Edits to an antibody Fv against a Bacteroidota helix-turn-helix protein

The target is a helix-turn-helix domain-containing protein from Bacteroidota.

Target sequence: MNHLNRAVKEATGKPTTVHIAERIIGEAKALLHHTSWSTAEIAYSLGFEYPTYFNNFFKKHTGTTPLAFRKAT

Starting antibody, numbered sequentially along each chain: VH: EVQLVESGGGLVKPGGSLRLSCAASGFAFRTKAMHWVRQAPGKGLEWVSSITGLMQSAYYADSVKGRFTISRDNSGNSLFLQMNSLRVEDTAVYYCARQLVKIRRNGIIITLDNWGQGTLVTVSS VL: QSVLTQTPSASGTPGQRVTISCSGSRSNIGGSDVYWFQQFPGAAPQLLIYRNDKRPSGVPARFSGSKSDTSASLAISGLRSEDEAHYYCAAYDSSTKRQVFGGGTKVTVL

Folding the sequences together gives this model.
């Protein structure tokens, strides 16, 4: 049951991972805008174990895929 | 091999200025957040400032806000700390450090995995 | 004044086990991973333990970390003279949005 993890998030107000996720997303957007690196190259440079984790992480936090974000900007 | 080499330390009077540099090699500098951490003689470690990679967002300890400015030159693989209005309590060895980030399904690892040798700043009358 | 509290010193004889404590709060150790650094005299700090209990390559198995609630611990088993150093804990603090350090523990080998 995952309610301990949920309780820690609620007790600290904003989970540590959310503060750090905001910084990672900012860097990801900068890489998408300022480089021609593939999404896999961006994922590895940001420390993601697999590119699919980055794609899902980015979509969860921004509402769009990394490639769609690059095309729109 | 990751290397970080600080320079620019020295003796300065209170109210003076110094600019510290950190030369980085052996890694993709422009994508890594970088930190300054200081250690007063005989004391522990104190976080001073950090800067993100491409966004170059800067963060400061309250004790140095308004006096210190962190910056980076990503094309020259260099990190800087401009220190103005120096005080005796700023006397310390100043280290630059690289932030390691690993992002896994079950968590995020963030730490300072590589440190330079440090450069001494002495603020004294 | 350090944000994380460590006792200033610990000692043991070769072969003994030494434990170093690090005390924090819900905004740091309670909500984020703990890191440990080793610093020899005249040298820069080096990463010893990351993510509470993981060792980087090259760190001997006799170093171990643990975390419970808002406290963390570093243990050195089979103490050796080369372990004489300062040891610092560190964590991210969500209330101040920055890295915080303990005051350090000097380990002396008798």

All structures here are modeled rather than measured, so every effect on binding is a prediction.

Design 1 changes heavy-chain L to I at position 54 and light-chain Y to W at position 92, and it underperforms the start in silico. Heavy-chain L54, in CDR-H2, rests against target A30 and L31 and hydrogen-bonds through its backbone to target E27. Light-chain Y92, in CDR-L3, lies against target T16. The variant has no reliable placement, so the cause is unclear.

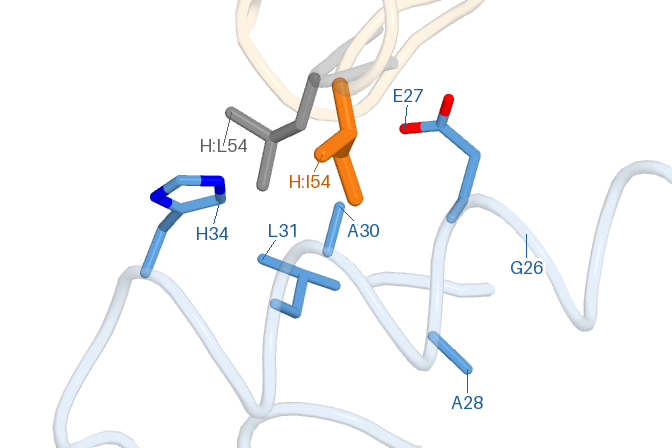
Heavy-chain L to I at position 54, overlaid on the earlier pose near target E27, A30 and L31, with the old side chain gray, the new one orange and target residues blue. The close-ups each come from a single predicted structure, whose polar contacts are dashed; the discussion ignores those that don't recur across predictions.

Design 2, heavy-chain G to K at position 53, ranks worse. The glycine's backbone hydrogen-bonds to target E27. Lysine might complement that acid, but its binding mode is uncertain. This CDR-H2 position may need glycine's small size or flexibility.

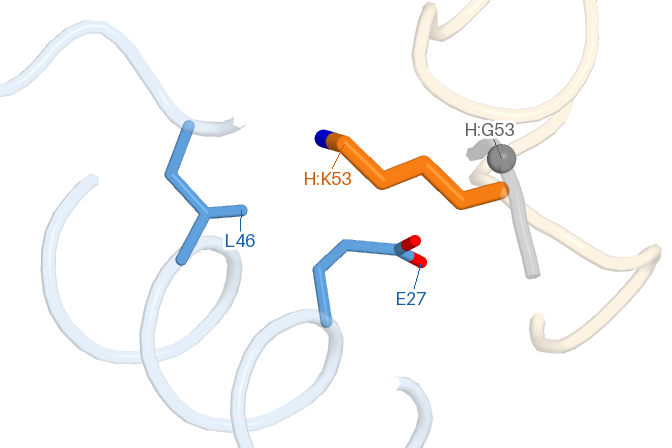
Heavy-chain G to K at position 53, overlaid on the earlier pose near target E27 and L46.

Design 3 changes heavy-chain I to V at position 103 and underperforms in silico. This CDR-H3 isoleucine nestles against target I24, G47 and F48, pairing its backbone with those of G47 and E49. The variant cannot be placed with confidence, but valine, a carbon shorter, plausibly fills the site less well.

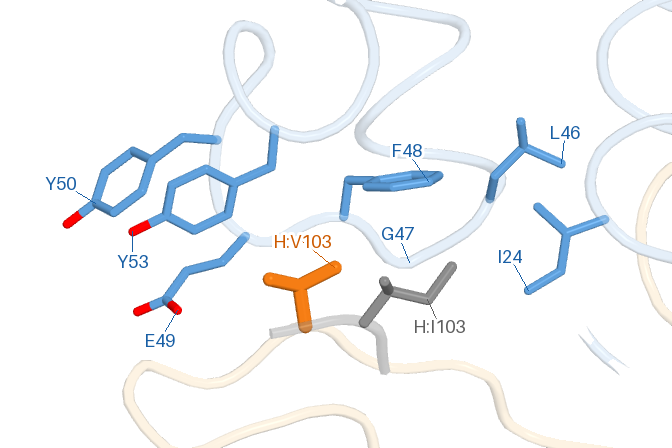
Heavy-chain I to V at position 103, overlaid on the earlier pose near target I24, G47 and F48.

Design 4 pairs heavy-chain M to V at position 55 with light-chain S to N at position 32. It ranks better and becomes the incumbent. Valine keeps methionine's contact with target G26 and E27, including the backbone hydrogen bond to E27, but no longer reaches A30. In CDR-L1, asparagine only grazes target T16, where serine sat snugly. The contacts do not explain the gain.

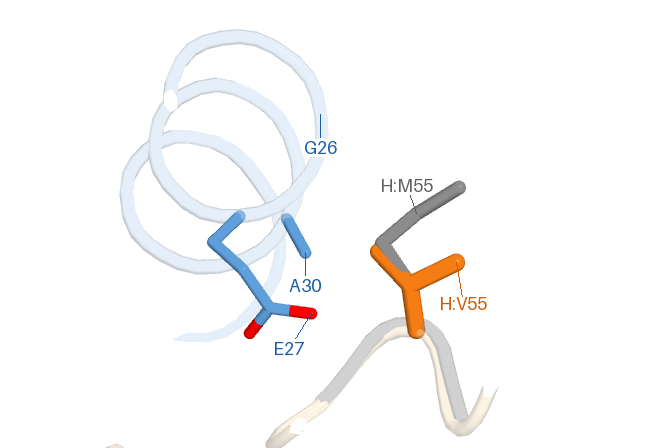
Heavy-chain M to V at position 55, beside target G26, E27 and A30.

Design 5, heavy-chain Q to M at position 56, ranks level with the incumbent and is set aside. Both residues merely brush target E27, suggesting that polarity matters little here.

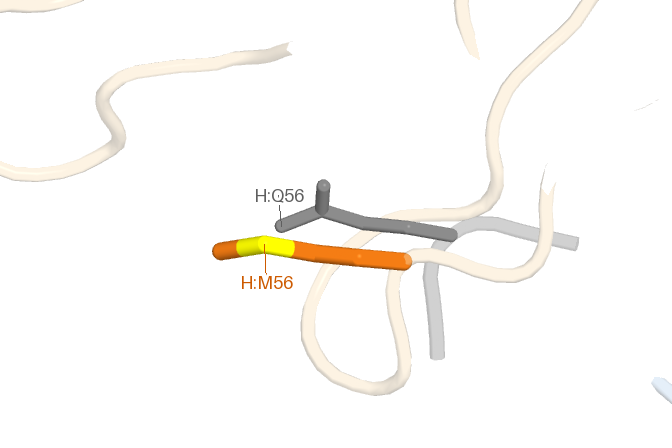
Heavy-chain Q to M at position 56, with no target residue close enough to draw.

Design 6 combines heavy-chain R to Q at position 30, I to K at position 103 and I to R at position 108 with light-chain D to S at position 93. It ranks far worse. In the incumbent, heavy-chain I103 covers target I24 and F48, and I108 covers target I20. Heavy-chain R30 skims target T35 and W37, while light-chain D93 has no lasting contact. No dependable pose emerges, but placing charges on a hydrophobic patch is a likely cost.

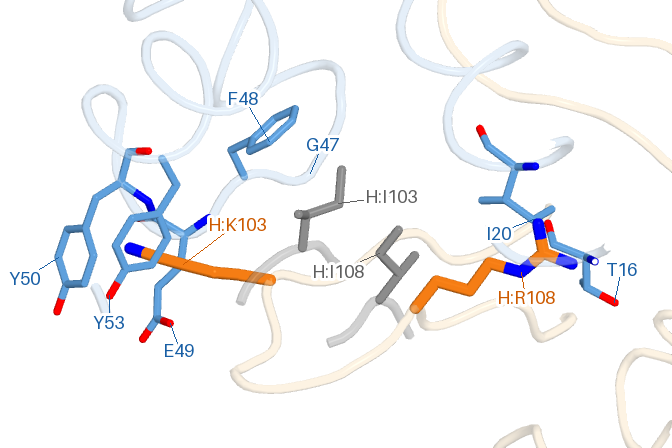
Heavy-chain I to K at position 103 and I to R at position 108, overlaid on the earlier pose near target I20 and F48.

Design 7 changes heavy-chain A to I at position 28 and R to I at position 30, and it outperforms the incumbent in silico, replacing it. In CDR-H1, I30 settles against target W37, which arginine only skimmed, and I28 lightly reaches the same ring, which alanine did not. Heavy-chain T31 gains a hydrogen bond to the target S45 backbone, and heavy-chain L54 meets target H34. Nonpolar cover probably suits the tryptophan, though the edits' contributions cannot be separated.

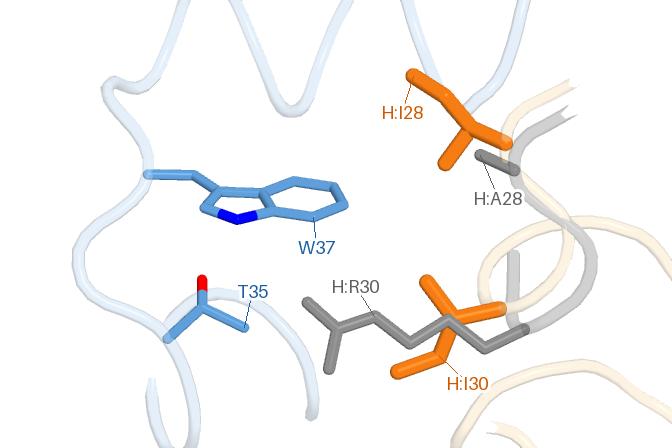
Heavy-chain R to I at position 30 and A to I at position 28, near target T35 and W37.

Design 8 takes heavy-chain V to T at position 55 and G to I at position 107, plus light-chain Y to W at position 92 and K to G at position 97. Its rank is essentially unchanged, so the incumbent stays. Threonine adds a side-chain hydrogen bond to target E27, and position 107 remains out of contact. Tryptophan trades tyrosine's hydrogen bond to target R23 for packing against I20 and R23, while glycine gives up lysine's contact with target H19. Gains and losses may cancel.

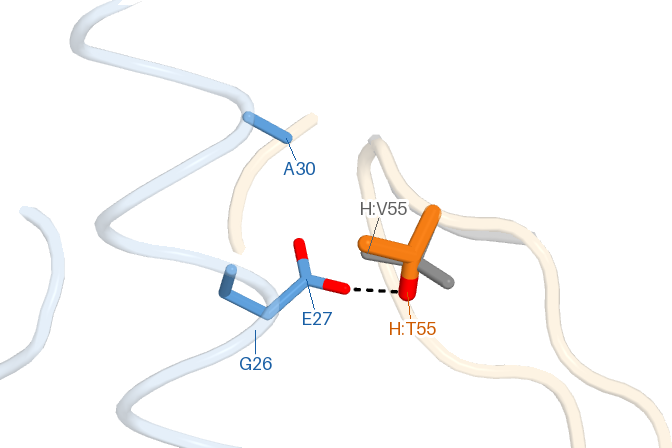
Heavy-chain V to T at position 55, beside target G26, E27 and A30.

Design 9 carries heavy-chain I to N at position 30, V to L at position 101 and G to A at position 107, with light-chain D to S at position 33. It underperforms badly in silico. Of the residues replaced, only heavy-chain I30 has a firm contact, with target W37, while V101 brushes target L46 and G47. Losing the nonpolar contact may hurt, but the variant's pose is too uncertain to tell.

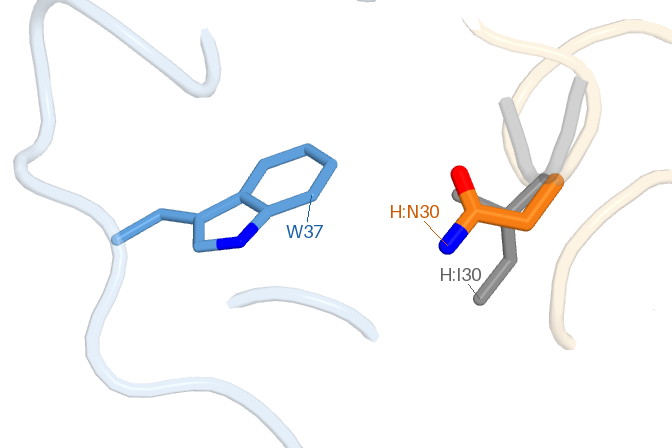
Heavy-chain I to N at position 30, overlaid on the earlier pose beside target W37.

Design 10, heavy-chain Q to E at position 99, ranks better and is the new incumbent. The CDR-H3 glutamine had no steady partner, whereas the similarly sized glutamate forms a salt bridge with target R23. That arginine now lies against heavy-chain T52 instead of Y59. The charge pairing apparently outweighs the lost hydrogen bonds from Y59 to R23 and from heavy-chain K32 to the target S45 backbone.

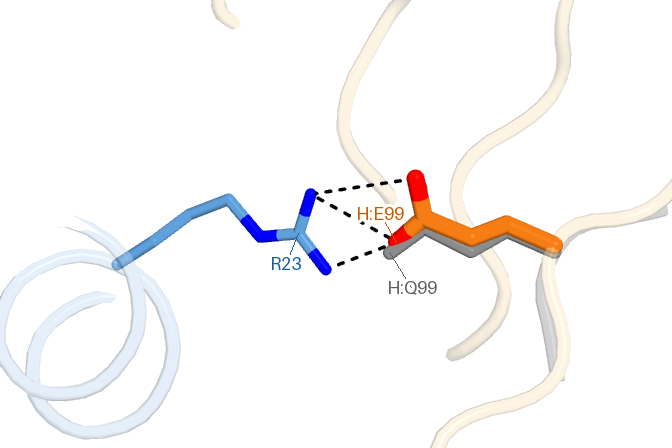
Heavy-chain Q to E at position 99, beside target R23.

Design 11 changes heavy-chain G to N at position 53 and I to E at position 103, and ranks far worse. Both positions keep their backbone hydrogen bonds, and asparagine adds contact with target E27. Glutamate still touches target F48 but loses isoleucine's packing against I24, G47 and Y53. A charge probably suits this nonpolar site poorly, although removing the glycine may also contribute.

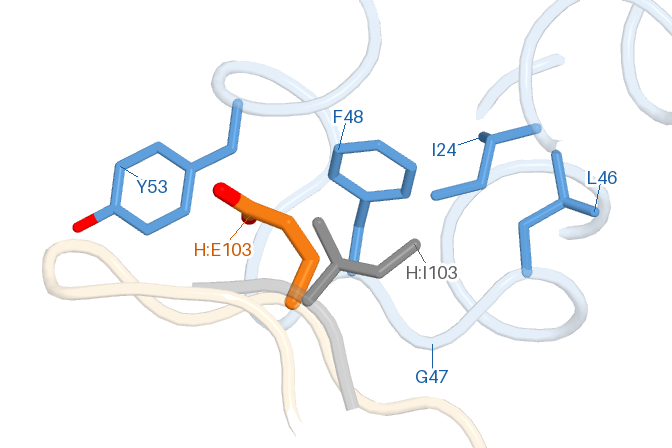
Heavy-chain I to E at position 103, near target I24, G47, F48 and Y53.

Design 12 joins heavy-chain L to I at position 54 and I to P at position 110 with light-chain G to L at position 31 and Y to W at position 92. It outperforms the incumbent in silico, and all these edits carry forward. Heavy-chain I54 keeps target A30 and L31, exchanging H34 for closer contact with E27. Proline loosens the contact with target I20, which heavy-chain V101 now covers. Light-chain L31 leans on target P15, where glycine only grazed K14. Light-chain W92 lies against target T16 and H19, giving up tyrosine's hydrogen bond to H19. Heavy-chain K32 regains its bond to target S45. Broader nonpolar contact may explain the gain. The edits at 54 and 92 ranked worse together in design 1, so their effect seems to depend on the surrounding sequence.

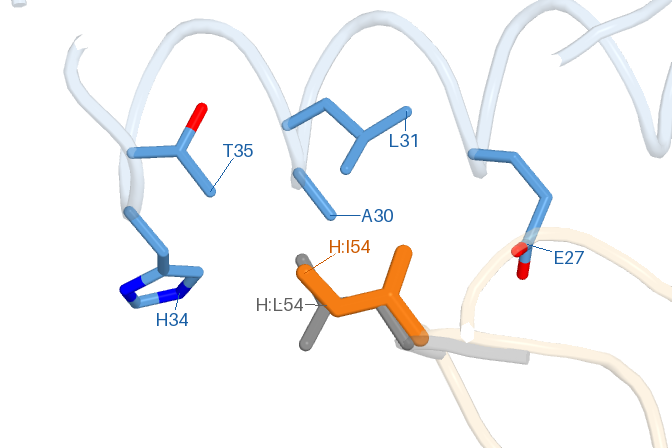
Heavy-chain L to I at position 54, near target E27, A30, L31 and H34.

Design 13 makes heavy-chain edits of I to P at position 28, K to Y at position 102, and I to L at positions 103 and 108. In silico it underperforms by a wide margin. The incumbent's I103 fits against target I24, G47 and F48, and its I108 against target T17, I20 and A21, while positions 28 and 102 touch only lightly. Leucine's different branching may spoil those fits, but without a trustworthy pose no single edit can be blamed.

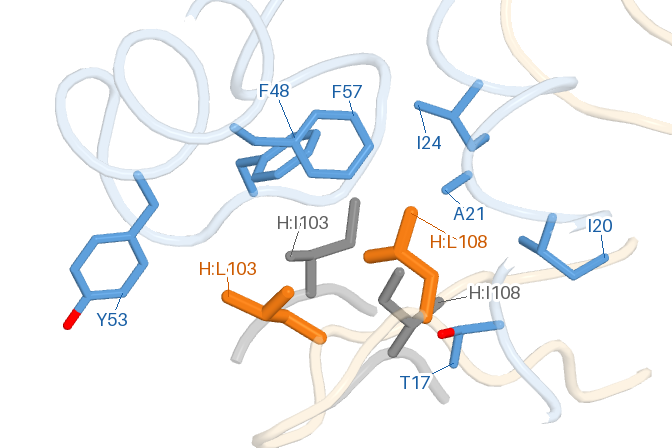
Heavy-chain I to L at positions 108 and 103, overlaid on the earlier pose near target I20, I24 and F48.

Design 14 changes heavy-chain K to S at position 32, V to T at position 55, E to D at position 99 and R to E at position 104. It ranks far worse, and its placement is unresolved. In the incumbent, heavy-chain K32 and R104 hydrogen-bond to the target backbone at S45 and G47, and E99 pairs with target R23. Shorter side chains may fall short of these partners, and glutamate at 104 could repel target E49. Threonine at 55, beside target E27, was tolerated in design 8.

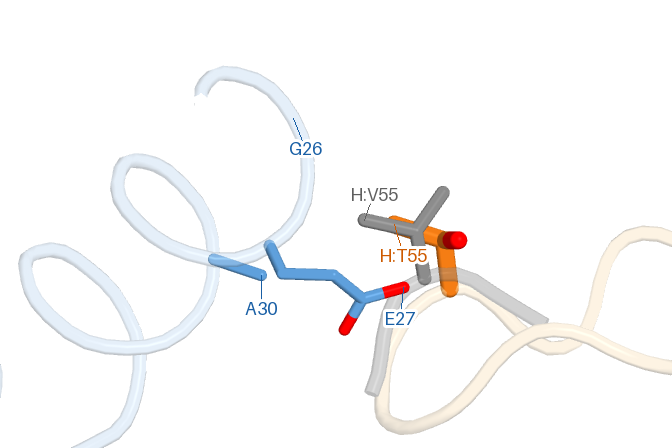
Heavy-chain V to T at position 55, overlaid on the earlier pose near target G26, E27 and A30.

Design 15, heavy-chain G to S at position 53, underperforms sharply in silico. Serine keeps the backbone hydrogen bond to target E27 and adds another from its hydroxyl. However, heavy-chain T31 loses target L46, K32 loses its bond to target S45, and I54 loses its packing against E27. Even a small side chain here seems to unsettle neighboring contacts.

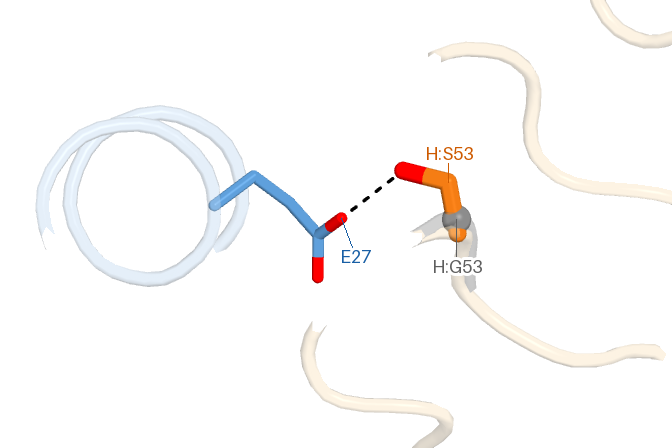
Heavy-chain G to S at position 53, beside target E27.

Design 16 pairs heavy-chain E to Q at position 99 with light-chain R to K at position 51, and ranks far worse. In CDR-L2, lysine avoids arginine's close approach to the like-charged target K14. But the salt bridge to target R23 disappears, the pose shifts, and heavy-chain V101 leaves target I20. Given design 10, the lost salt bridge is the likelier cause.

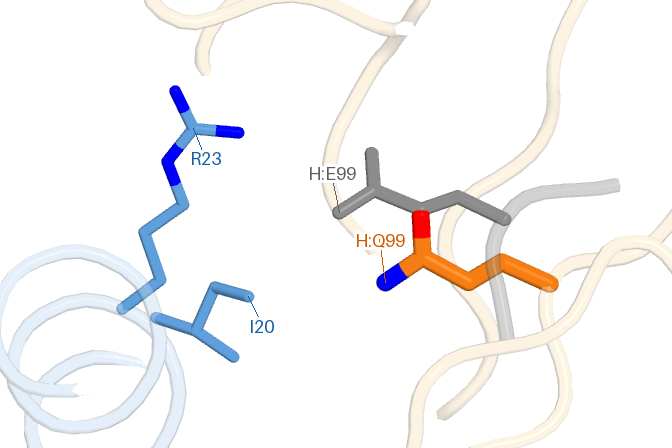
Heavy-chain E to Q at position 99, near target I20 and R23.

The best overall is design 12, which accumulates the edits of designs 4, 7 and 10. It ranks far better than the start and has a confidently predicted interface.

Final sequences: VH: EVQLVESGGGLVKPGGSLRLSCAASGFIFITKAMHWVRQAPGKGLEWVSSITGIVQSAYYADSVKGRFTISRDNSGNSLFLQMNSLRVEDTAVYYCARELVKIRRNGIIPTLDNWGQGTLVTVSS VL: QSVLTQTPSASGTPGQRVTISCSGSRSNIGLNDVYWFQQFPGAAPQLLIYRNDKRPSGVPARFSGSKSDTSASLAISGLRSEDEAHYYCAAWDSSTKRQVFGGGTKVTVL

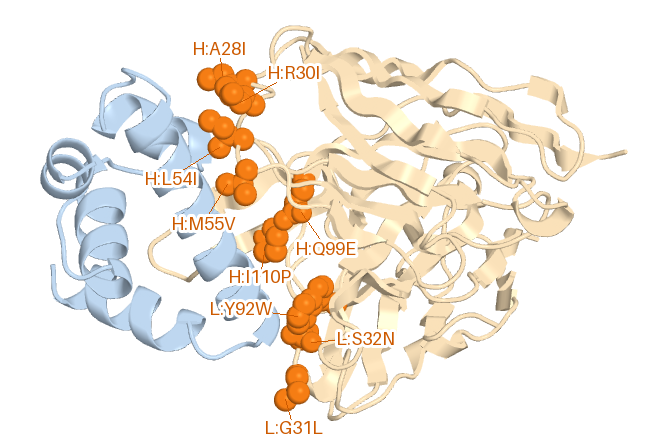
The final complex, with the target pale blue, the antibody pale orange and side chains that differ from the start as orange spheres.

Against this target, the predictions favor isoleucine at heavy-chain 103, filling the site at target I24 and F48 while its backbone pairs with G47 and E49. They favor glycine at heavy-chain 53, where CDR-H2 backbone bonds hold target E27, and glutamate at heavy-chain 99, opposite target R23. Evidence from grouped edits also supports nonpolar side chains at heavy-chain 30 for target W37, heavy-chain 54 for A30 and L31, heavy-chain 108 for I20, and light-chain 31 and 92 for P15, T16 and H19. Heavy-chain K32 and R104, which bond to the target backbone, appear worth keeping.

The predictions disfavor adding a side chain at heavy-chain 53, shortening or charging 103, and neutralizing 99. An extra hydrogen bond to target E27 does not by itself bring better predicted binding.